Q: The target is a head-closure protein from unclassified Caudoviricetes: MGNLYTSSFTVWPAGVTDPNYGDIIYNAPTVFKGLFRQGGNLKLTDPKGQEFLPTSTFWSNLEVIAGELFTPNNGDLILRGDHRSADNPASLGAQQIRGQTIEDNSMFGEPVDYIFGTK

The starting antibody Fv, with heavy (HC) and light (LC) chains each numbered sequentially: VH: EVQLVESGGGLVQPGGSLRLSCAASGFTVSDYYMHWVRQAPGKGLEWVASINPYRGGTSYADSVKGRFTISADTSKNTAYLQMNSLRAEDTAVYYCARTAGPVGNIYEYGYAFAYWGQGTLVTVSS VL: DIQMTQSPSSLSASVGDRVTITCRASQSIDSFLAWYQQKPGKAPKLLIYSASTLQSGVPSRFSGSRSGTDFTLTISSLQPEDFATYYCQQKLGLSSNLTFGQGTKVEIK

This is the structural model for those sequences.
Amino acid sequence: MGNLYTSSFTVWPAGVTDPNYGDIIYNAPTVFKGLFRQGGNLKLTDPKGQEFLPTSTFWSNLEVIAGELFTPNNGDLILRGDHRSADNPASLGAQQIRGQTIEDNSMFGEPVDYIFGTK
Amino acid sequence: EVQLVESGGGLVQPGGSLRLSCAASGFTVSDYYMHWVRQAPGKGLEWVASINPYRGGTSYADSVKGRFTISADTSKNTAYLQMNSLRAEDTAVYYCARTAGPVGNIYEYGYAFAYWGQGTLVTVSS
Amino acid sequence: DIQMTQSPSSLSASVGDRVTITCRASQSIDSFLAWYQQKPGKAPKLLIYSASTLQSGVPSRFSGSRSGTDFTLTISSLQPEDFATYYCQQKLGLSSNLTFGQGTKVEIK
């Protein structure tokens, strides 16, 4: 029945920390085809090993709509929708990815889901 | 509390159709894999179909491919099994089942069926 | 497809006995195996998932183990409520269907 990912989200990869101000400098974004969910029962684990329930999750097989392919990681900024031209993603409500996992869809003959969660 | 209630079973002639329903409560259907398992009288358990209701992916046993369709309606919190071209060997109690863990936690829980409905009997006889 | 061979098909045992039921997979399934109990006229009840993890609310006399492609359900001291039929269940990978074993009926001696 075709593509199960019917929406998009934008990810800005974390770059270097600004030596003068301590802020993370984010690199050019990539827009991925995927799905967005709020709430649910999916638990993720943050980099300190602590379990949490994400307020939002973003699901994708990493098909790129715009930008360069990369694998999003904890600390990257993420936001629902296509924001490839945004100047200030944090002011738009972009949140850091705080946990991630992979779901095997082989039972259904489908690609792996990459799942990213925000607090 | 999690509950699954099947309905729609009955007597049907060979070649006929039935639609089974699995009404869910205590959880949101789109968060969990849903399954149908059948058991012919005096026989063991046979997996029939599964759905990932979040992505919409489906999987079927070879014995039912092309004849049965699993689906879910999140607005009604209900899973369905549409059974077409029914045969005598489809006679069974049909259970719906839900996995132990949600979609996204498959590596922790697998496809273990933690919750089952009471079953609904389908009899295919002329 | 992965074949599951469950043995024995039936057994007779007394209250207090140690009971062992085995499922063998035709190829590796890692630990993706579950055990169920079913009483007549009732839906199956999950006992163990991921080969050895006890489901919530299941008595500790039930345990599961794995050795390669051999999986074992053990009841350390059989109780009257344990007389039932037991099934294993596997699911692994893109190329395999979800499969139940044939069942093992545990009867009172």
């Amino acid at each position: 029945m075709g593509n199960l990912y019917t929406s998009s989200f934008t990810v800005w990869p974390a770059g270097v920390t600004d030596p003068n101000y301590g802020d993370i400098i984010y690199n050019a974004p990539t827009v991925f085809k995927g799905l967005f969910r709020q709430g649910g029962n999916l638990k993720l684990t943050d980099p300190k090993g602590q379990e949490f329930l994400p307020t939002s999750t973003f699901w994708s097989n990493l098909e790129v709509i715009a930008g360069e392919l990369f694998t999003p990681n904890n600390g990257d900024l993420i936001l629902r929708g296509d924001h490839r031209s945004a100047d200030n993603p944090a002011s738009l409500g972009a949140q850091q990815i705080r946990g991630q996992t992979i779901e095997d869809n082989s039972m259904f003959g489908e690609p792996v889901d990459y799942i990213f969660g925000t607090k | 509390e999690v509950q699954l209630v099947e309905s729609g079973g009955g007597l049907v002639q060979p070649g006929g159709s039935l639609r089974l329903s699995c009404a869910a409560s205590g959880f949101t259907v789109s968060d969990y894999y849903m399954h149908w398992v059948r058991q012919a009288p005096g026989k063991g358990l046979e997996w029939v179909a599964s759905i990932n209701p979040y992505r919409g992916g489906t999987s079927y046993a070879d014995s039912v491919k092309g004849r049965f369709t699993i689906s879910a309606d999140t607005s009604k919190n209900t899973a369905y099994l549409q059974m077409n071209s029914l045969r005598a060997e489809d006679t069974a109690v049909y259970y719906c089942a839900r996995t132990a863990g949600p979609v996204g936690n498959i590596y922790e829980y697998g496809y273990a069926f933690a919750y089952w409905g009471q079953g609904t009997l389908v009899t295919v006889s002329s | 497809d992965i074949q599951m061979t469950q043995s024995p098909s039936s057994l007779s045992a007394s209250v207090g006995d140690r009971v062992t039921i085995t499922c063998r997979a035709s190829q590796s399934i890692d630990s993706f195996l579950a055990w169920y109990q079913q009483k007549p006229g009732k839906a199956p009840k999950l006992l163990i998932y991921s080969a050895s993890t006890l489901q919530s609310g299941v008595p500790s006399r039930f345990s599961g183990s794995r050795s390669g492609t051999d999986f074992t359900l053990t009841i350390s001291s059989l109780q009257p409520e344990d007389f039932a039929t037991y099934y294993c269940q596997q699911k692994l990978g893109l190329s395999s269907n979800l499969t139940f074993g044939q069942g093992t009926k545990v009867e009172i001696k």

A: All structures and binding outcomes here are computed predictions, not measurements.

Q: HC Ser50 in CDR-H2 rests against target Met107 and Phe108, and HC Tyr111 in CDR-H3 against Met107. Is the binder predicted to bind better with HC S50W+Y111G?

A: No, far worse, and the model cannot place it reliably. Tryptophan may crowd the target's helix while glycine removes a supporting ring, but their effects cannot be separated.

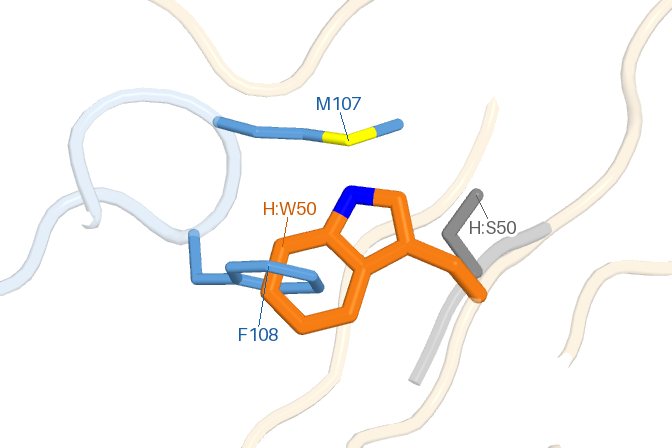
HC S50W beside target Met107 and Phe108, with the old side chain gray, the new one orange and target residues blue. Here and below, any dashes link polar atoms that lie close in one sampled model; the text goes by what most predictions agree on, which may be fewer bonds.

Q: HC Val103 in CDR-H3 leans on target Trp59. Statement: HC V103S would impair predicted recognition of the target. True?

A: True, severely, with no dependable binding arrangement. Small, polar serine is probably a poor substitute for valine's hydrophobic contact with the indole ring.

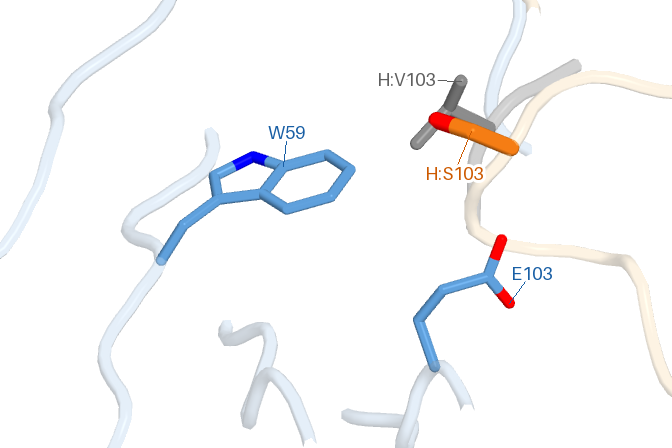
HC V103S with target Trp59 and Glu103.

Q: HC Tyr54 in CDR-H2 lies across target Leu35, Arg37 and Trp59. Should I expect HC Y54E to boost binding?

A: No, expect a steep decline and an uncertain complex. Glutamate could in principle pair with the arginine, but this strand surface seems to need a broad ring more than a charge.

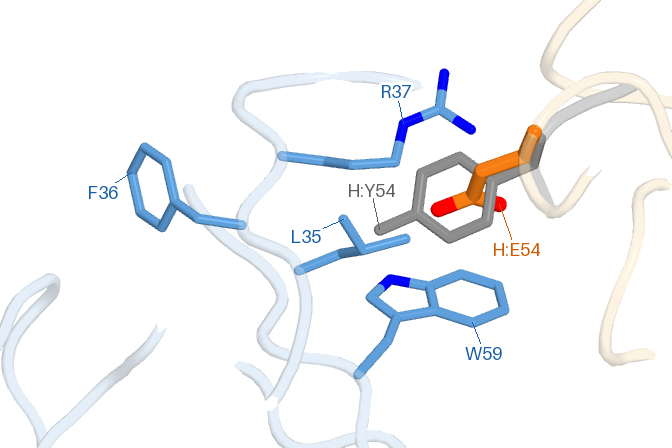
HC Y54E near target Leu35, Arg37 and Trp59.

Q: Does modelled binding survive HC Y111L alone, which replaces the ring against target Met107?

A: No, it weakens greatly, and no clear docking emerges. Hydrophobicity seems insufficient here. Methionine sits well against aromatic faces, which neither leucine nor the earlier glycine offers.

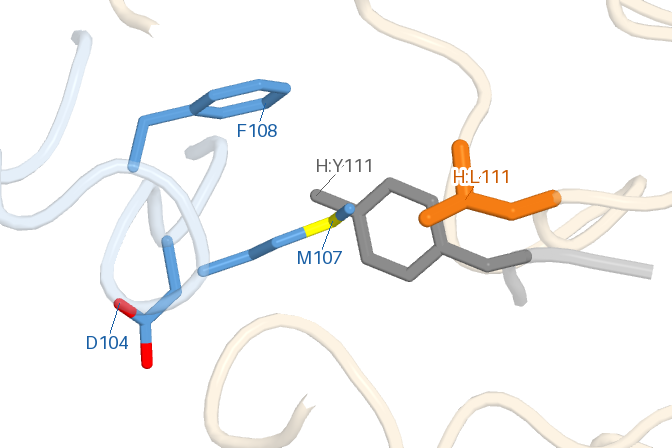
HC Y111L with target Asp104, Met107 and Phe108.

Q: HC Ser59 in CDR-H2 hydrogen-bonds to the backbone of target Met107 and nestles against that residue and Phe108. Does HC S59N give better predicted binding?

A: No, much worse, with the binder's position unresolved. Asparagine can also hydrogen-bond, but its larger amide may not fit where the short hydroxyl does.

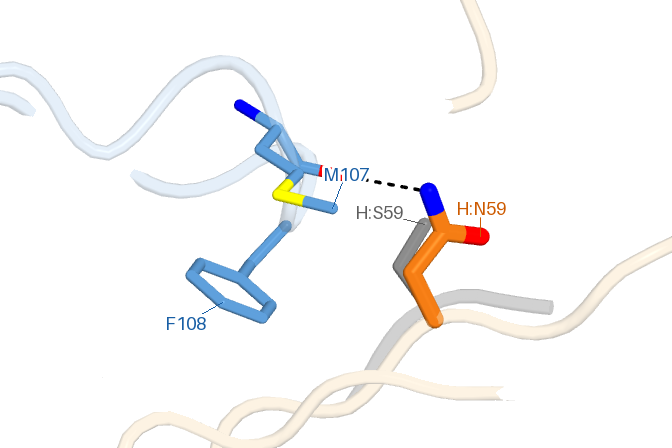
HC S59N beside target Met107 and Phe108.

Q: HC Thr58 in CDR-H2 only grazes target Phe108. Statement: HC T58Y would impair recognition in the model. True?

A: True, and badly; no trustworthy complex forms. So faint a contact does not explain the loss, though a bulky ring might disturb the loop next to HC Ser59.

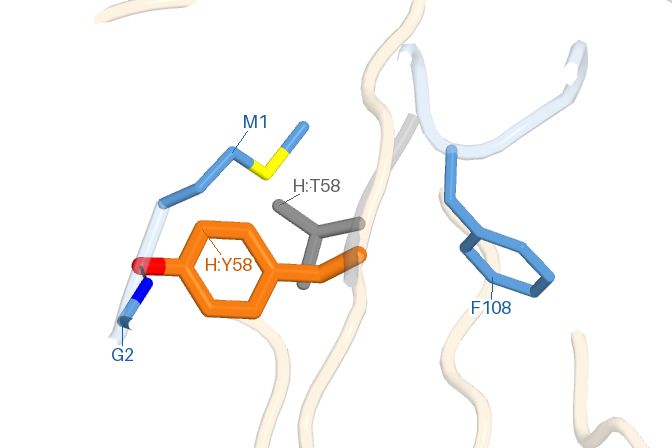
HC T58Y with target Met1, Gly2 and Phe108.

Q: In CDR-H3, HC Gly104 makes a backbone hydrogen bond to target Glu103, and HC Asn105 brushes target Leu42, Lys43 and Glu103. Should I expect a boost from HC G104T+N105S?

A: No, expect a large drop, with no settled placement. Branched threonine may obstruct a close backbone approach that glycine allows, though the serine could also be responsible.

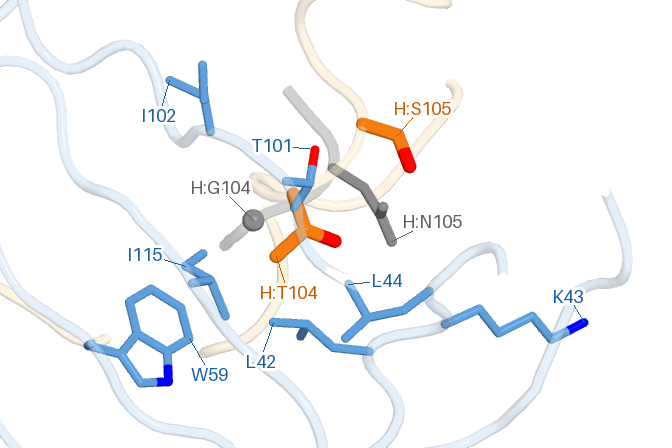
HC G104T+N105S near target Leu42, Lys43, Trp59 and Ile102.

Q: HC Tyr33 in CDR-H1 hydrogen-bonds to target Glu103 and presses against it and Phe108. Does predicted binding stay intact with HC Y33H?

A: No, it weakens sharply, leaving the complex ill defined. Histidine is aromatic and polar too, but probably too short to serve both partners.

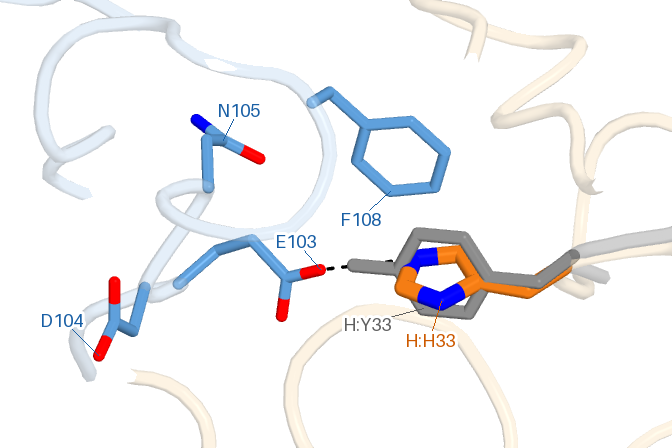
HC Y33H with target Glu103 and Phe108.

Q: Is binding predicted to improve with HC Y33I + LC G93P? Besides that same tyrosine, this replaces a CDR-L3 glycine lightly touching target Ser106 and Met107.

A: No, it is far worse, without a credible docking. Isoleucine lacks both ring and hydroxyl, and proline restricts the backbone, so either could hurt. The starting design remains the best design so far.

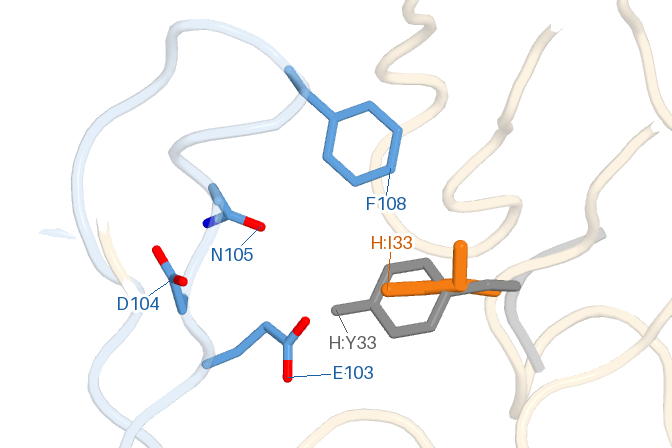
HC Y33I with target Glu103 and Phe108.

Q: HC Tyr107 in CDR-H3 sits against target Asp104. Statement: HC Y107L would impair predicted recognition. True?

A: Not true; predicted recognition improves greatly, and this becomes the best design so far. Leucine only skims target Ile102, Glu103 and Asp104, so its contacts do not explain the gain. Perhaps a smaller side chain lets the loop settle more comfortably.

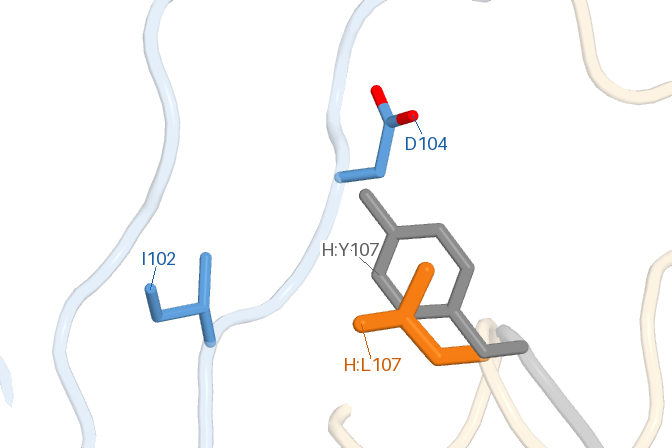
HC Y107L beside target Ile102 and Asp104.

Q: HC Asp31 in CDR-H1 forms a salt bridge with target Arg37. HC Ile106 in CDR-H3 contacts target Glu103 and Asp104, hydrogen-bonding to Glu103 through its backbone. Should I expect adding HC D31W+I106P to boost binding?

A: No, expect a major decline and no reliable complex. Tryptophan cannot make the salt bridge, and proline has no backbone NH to donate. Either might account for it.

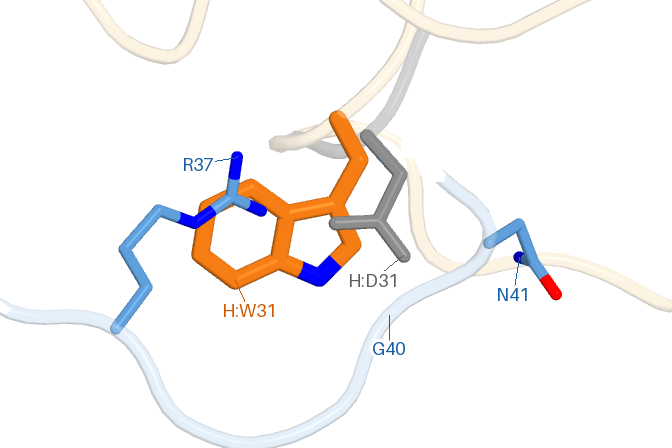
HC D31W near target Arg37, Gly40 and Asn41.

Q: In the best design so far, LC Gly93 makes a backbone hydrogen bond to target Ser106. Does modelled binding survive LC G93V?

A: No, it weakens drastically, and the binder's placement becomes doubtful. Valine may disfavor the loop shape behind that bond, which this particular design may depend on.

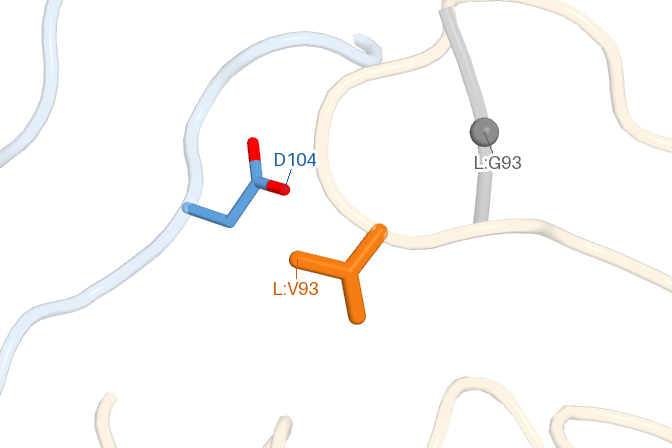
LC G93V with target Asp104.

Q: HC D31K changes only the aspartate paired with target Arg37. Is the binder predicted to bind better?

A: No, far worse, with no convincing arrangement. Lysine presumably turns attraction into repulsion, suggesting that the negative charge matters.

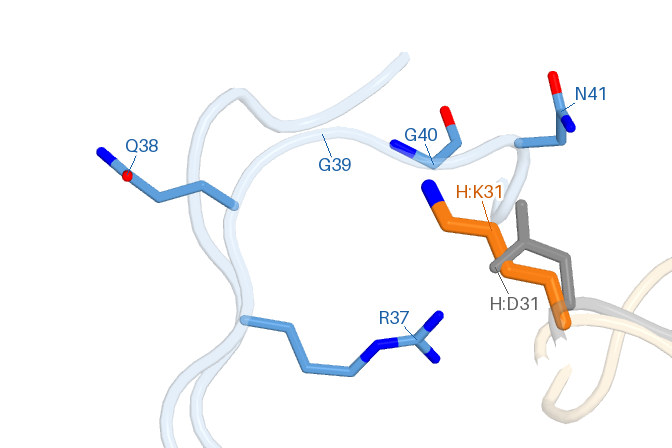
HC D31K near target Arg37, Gly40 and Asn41.

Q: HC Asn52 in CDR-H2 touches target Phe108. Statement: HC N52R would impair computed recognition. True?

A: True, heavily. Arginine keeps the Phe108 contact and adds a salt bridge to target Asp113, while HC Arg55 loses touch with target Leu4. Since Arg55 already pairs with Asp113 in the starting design, a second arginine may crowd and repel it.

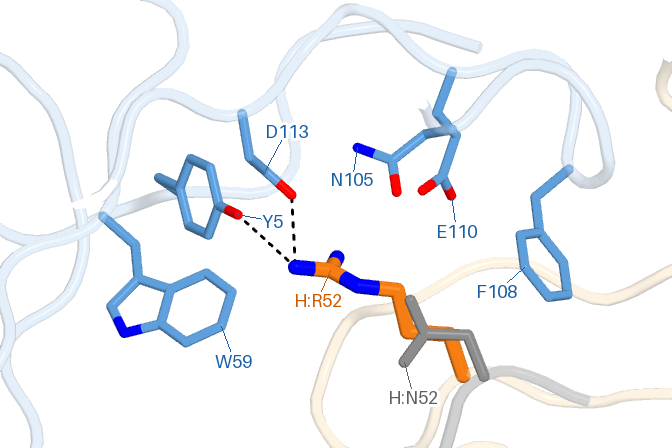
HC N52R with target Phe108, Glu110 and Asp113.

Q: HC Gly57 in CDR-H2 just reaches target Phe108 and Glu110, and HC Glu108 in CDR-H3 lies near the like-charged target Glu51. Should I expect HC G57S+E108M to boost binding?

A: Yes, a boost is likely, and both changes join HC Y107L in the best design so far. The serine meets Phe108 and hydrogen-bonds to Glu110, while the methionine lies along target Lys43. HC Tyr109 also gains a hydrogen bond to Lys43, and LC Ser96 a contact with target Met107. The added bonds and the relief of charge repulsion may both help, but neither change is tested alone.

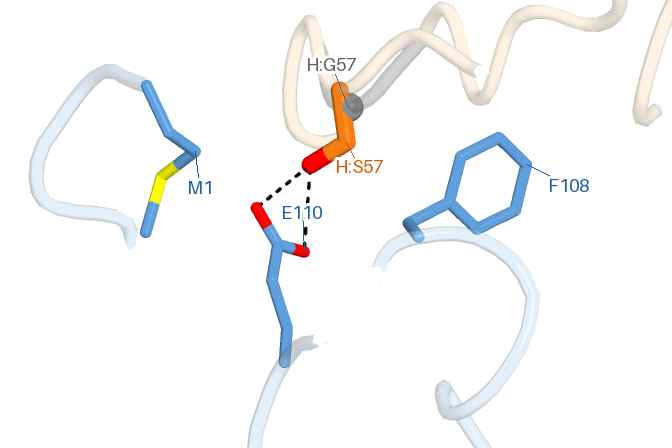
HC G57S beside target Phe108 and Glu110.

Q: HC Tyr54 still covers target Leu35, Arg37 and Trp59. Does predicted binding survive HC Y54W?

A: Yes, and it improves, so the change is kept. Tryptophan meets the same residues, probably covering them more fully, which fits the poor showing of glutamate here. HC Ser30 gains a backbone hydrogen bond to Arg37. HC Asn105 gains one to target Glu103 and rests on target Lys43, which HC Met108 leaves.

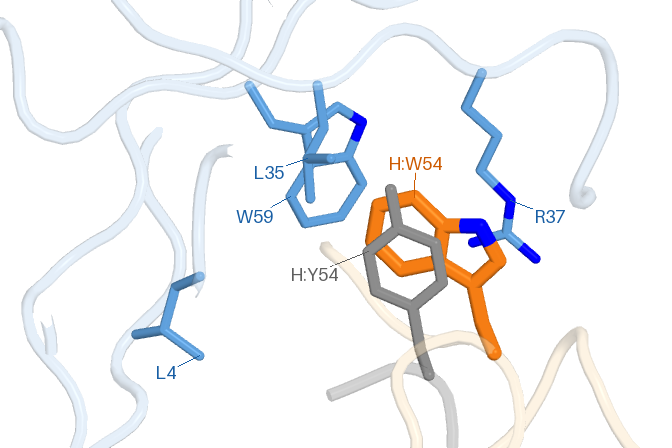
HC Y54W with target Leu35, Arg37 and Trp59.

Q: On this background, LC Gly93 still bonds through its backbone to target Ser106. Does LC G93V give better predicted binding here?

A: No, about the same, so glycine stays. Valine makes no lasting target contact, and HC Asn105 slips off target Lys43. The change is very costly in the earlier design, so the intervening changes may make the Ser106 bond dispensable.

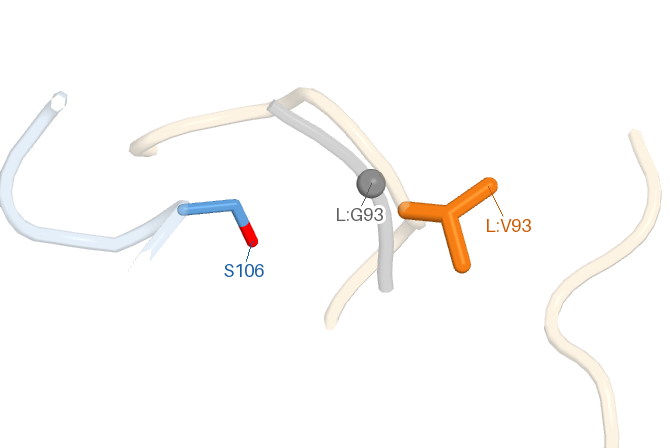
LC G93V beside target Ser106.

Q: Which design is best overall?

A: The one with HC Y54W+G57S+Y107L+E108M, predicted to bind far better than the start, with a confidently modelled interface: VH: EVQLVESGGGLVQPGGSLRLSCAASGFTVSDYYMHWVRQAPGKGLEWVASINPWRGSTSYADSVKGRFTISADTSKNTAYLQMNSLRAEDTAVYYCARTAGPVGNILMYGYAFAYWGQGTLVTVSS VL: DIQMTQSPSSLSASVGDRVTITCRASQSIDSFLAWYQQKPGKAPKLLIYSASTLQSGVPSRFSGSRSGTDFTLTISSLQPEDFATYYCQQKLGLSSNLTFGQGTKVEIK

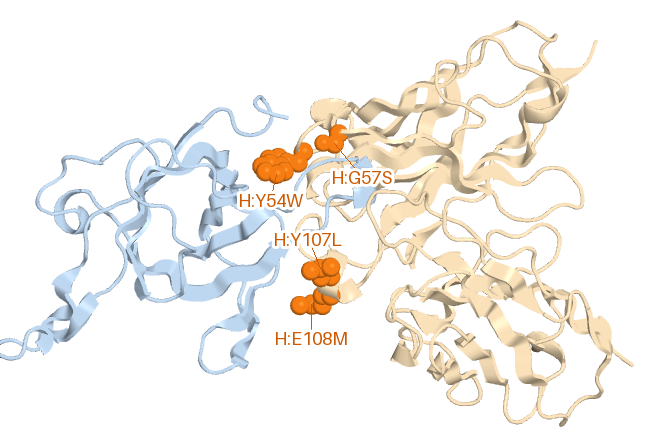
The final complex, with the target pale blue, the binder pale orange and side chains that differ from the start as orange spheres.

Q: What does this target want from a binder?

A: The predictions favor enclosing the target's helical Met107 and Phe108 with tyrosines at HC 33 and 111 and small serines at HC 50, 57 and 59. On the target's strands, they favor a large aromatic at HC 54, preferably tryptophan, over Leu35, Arg37 and Trp59, with hydrophobic HC Val103 also against Trp59.

Polar contacts frame these patches. HC Asp31 pairs with target Arg37, and HC Arg55 with target Glu110 and Asp113. Target Glu103 takes hydrogen bonds from HC Tyr33 and the backbone of HC 104 to 106. Leucine is preferred to tyrosine at HC 107, where it finally rests on target Ile102, and a neutral HC 108 may help near target Glu51.

The predictions argue against replacing the rings at HC 33 and 111, putting glutamate at HC 54 or serine at HC 103, enlarging HC 58 or 59, and placing positive charge at HC 31 or 52. Glycine is the safer choice at LC 93, where tolerance of valine depends on the rest of the design.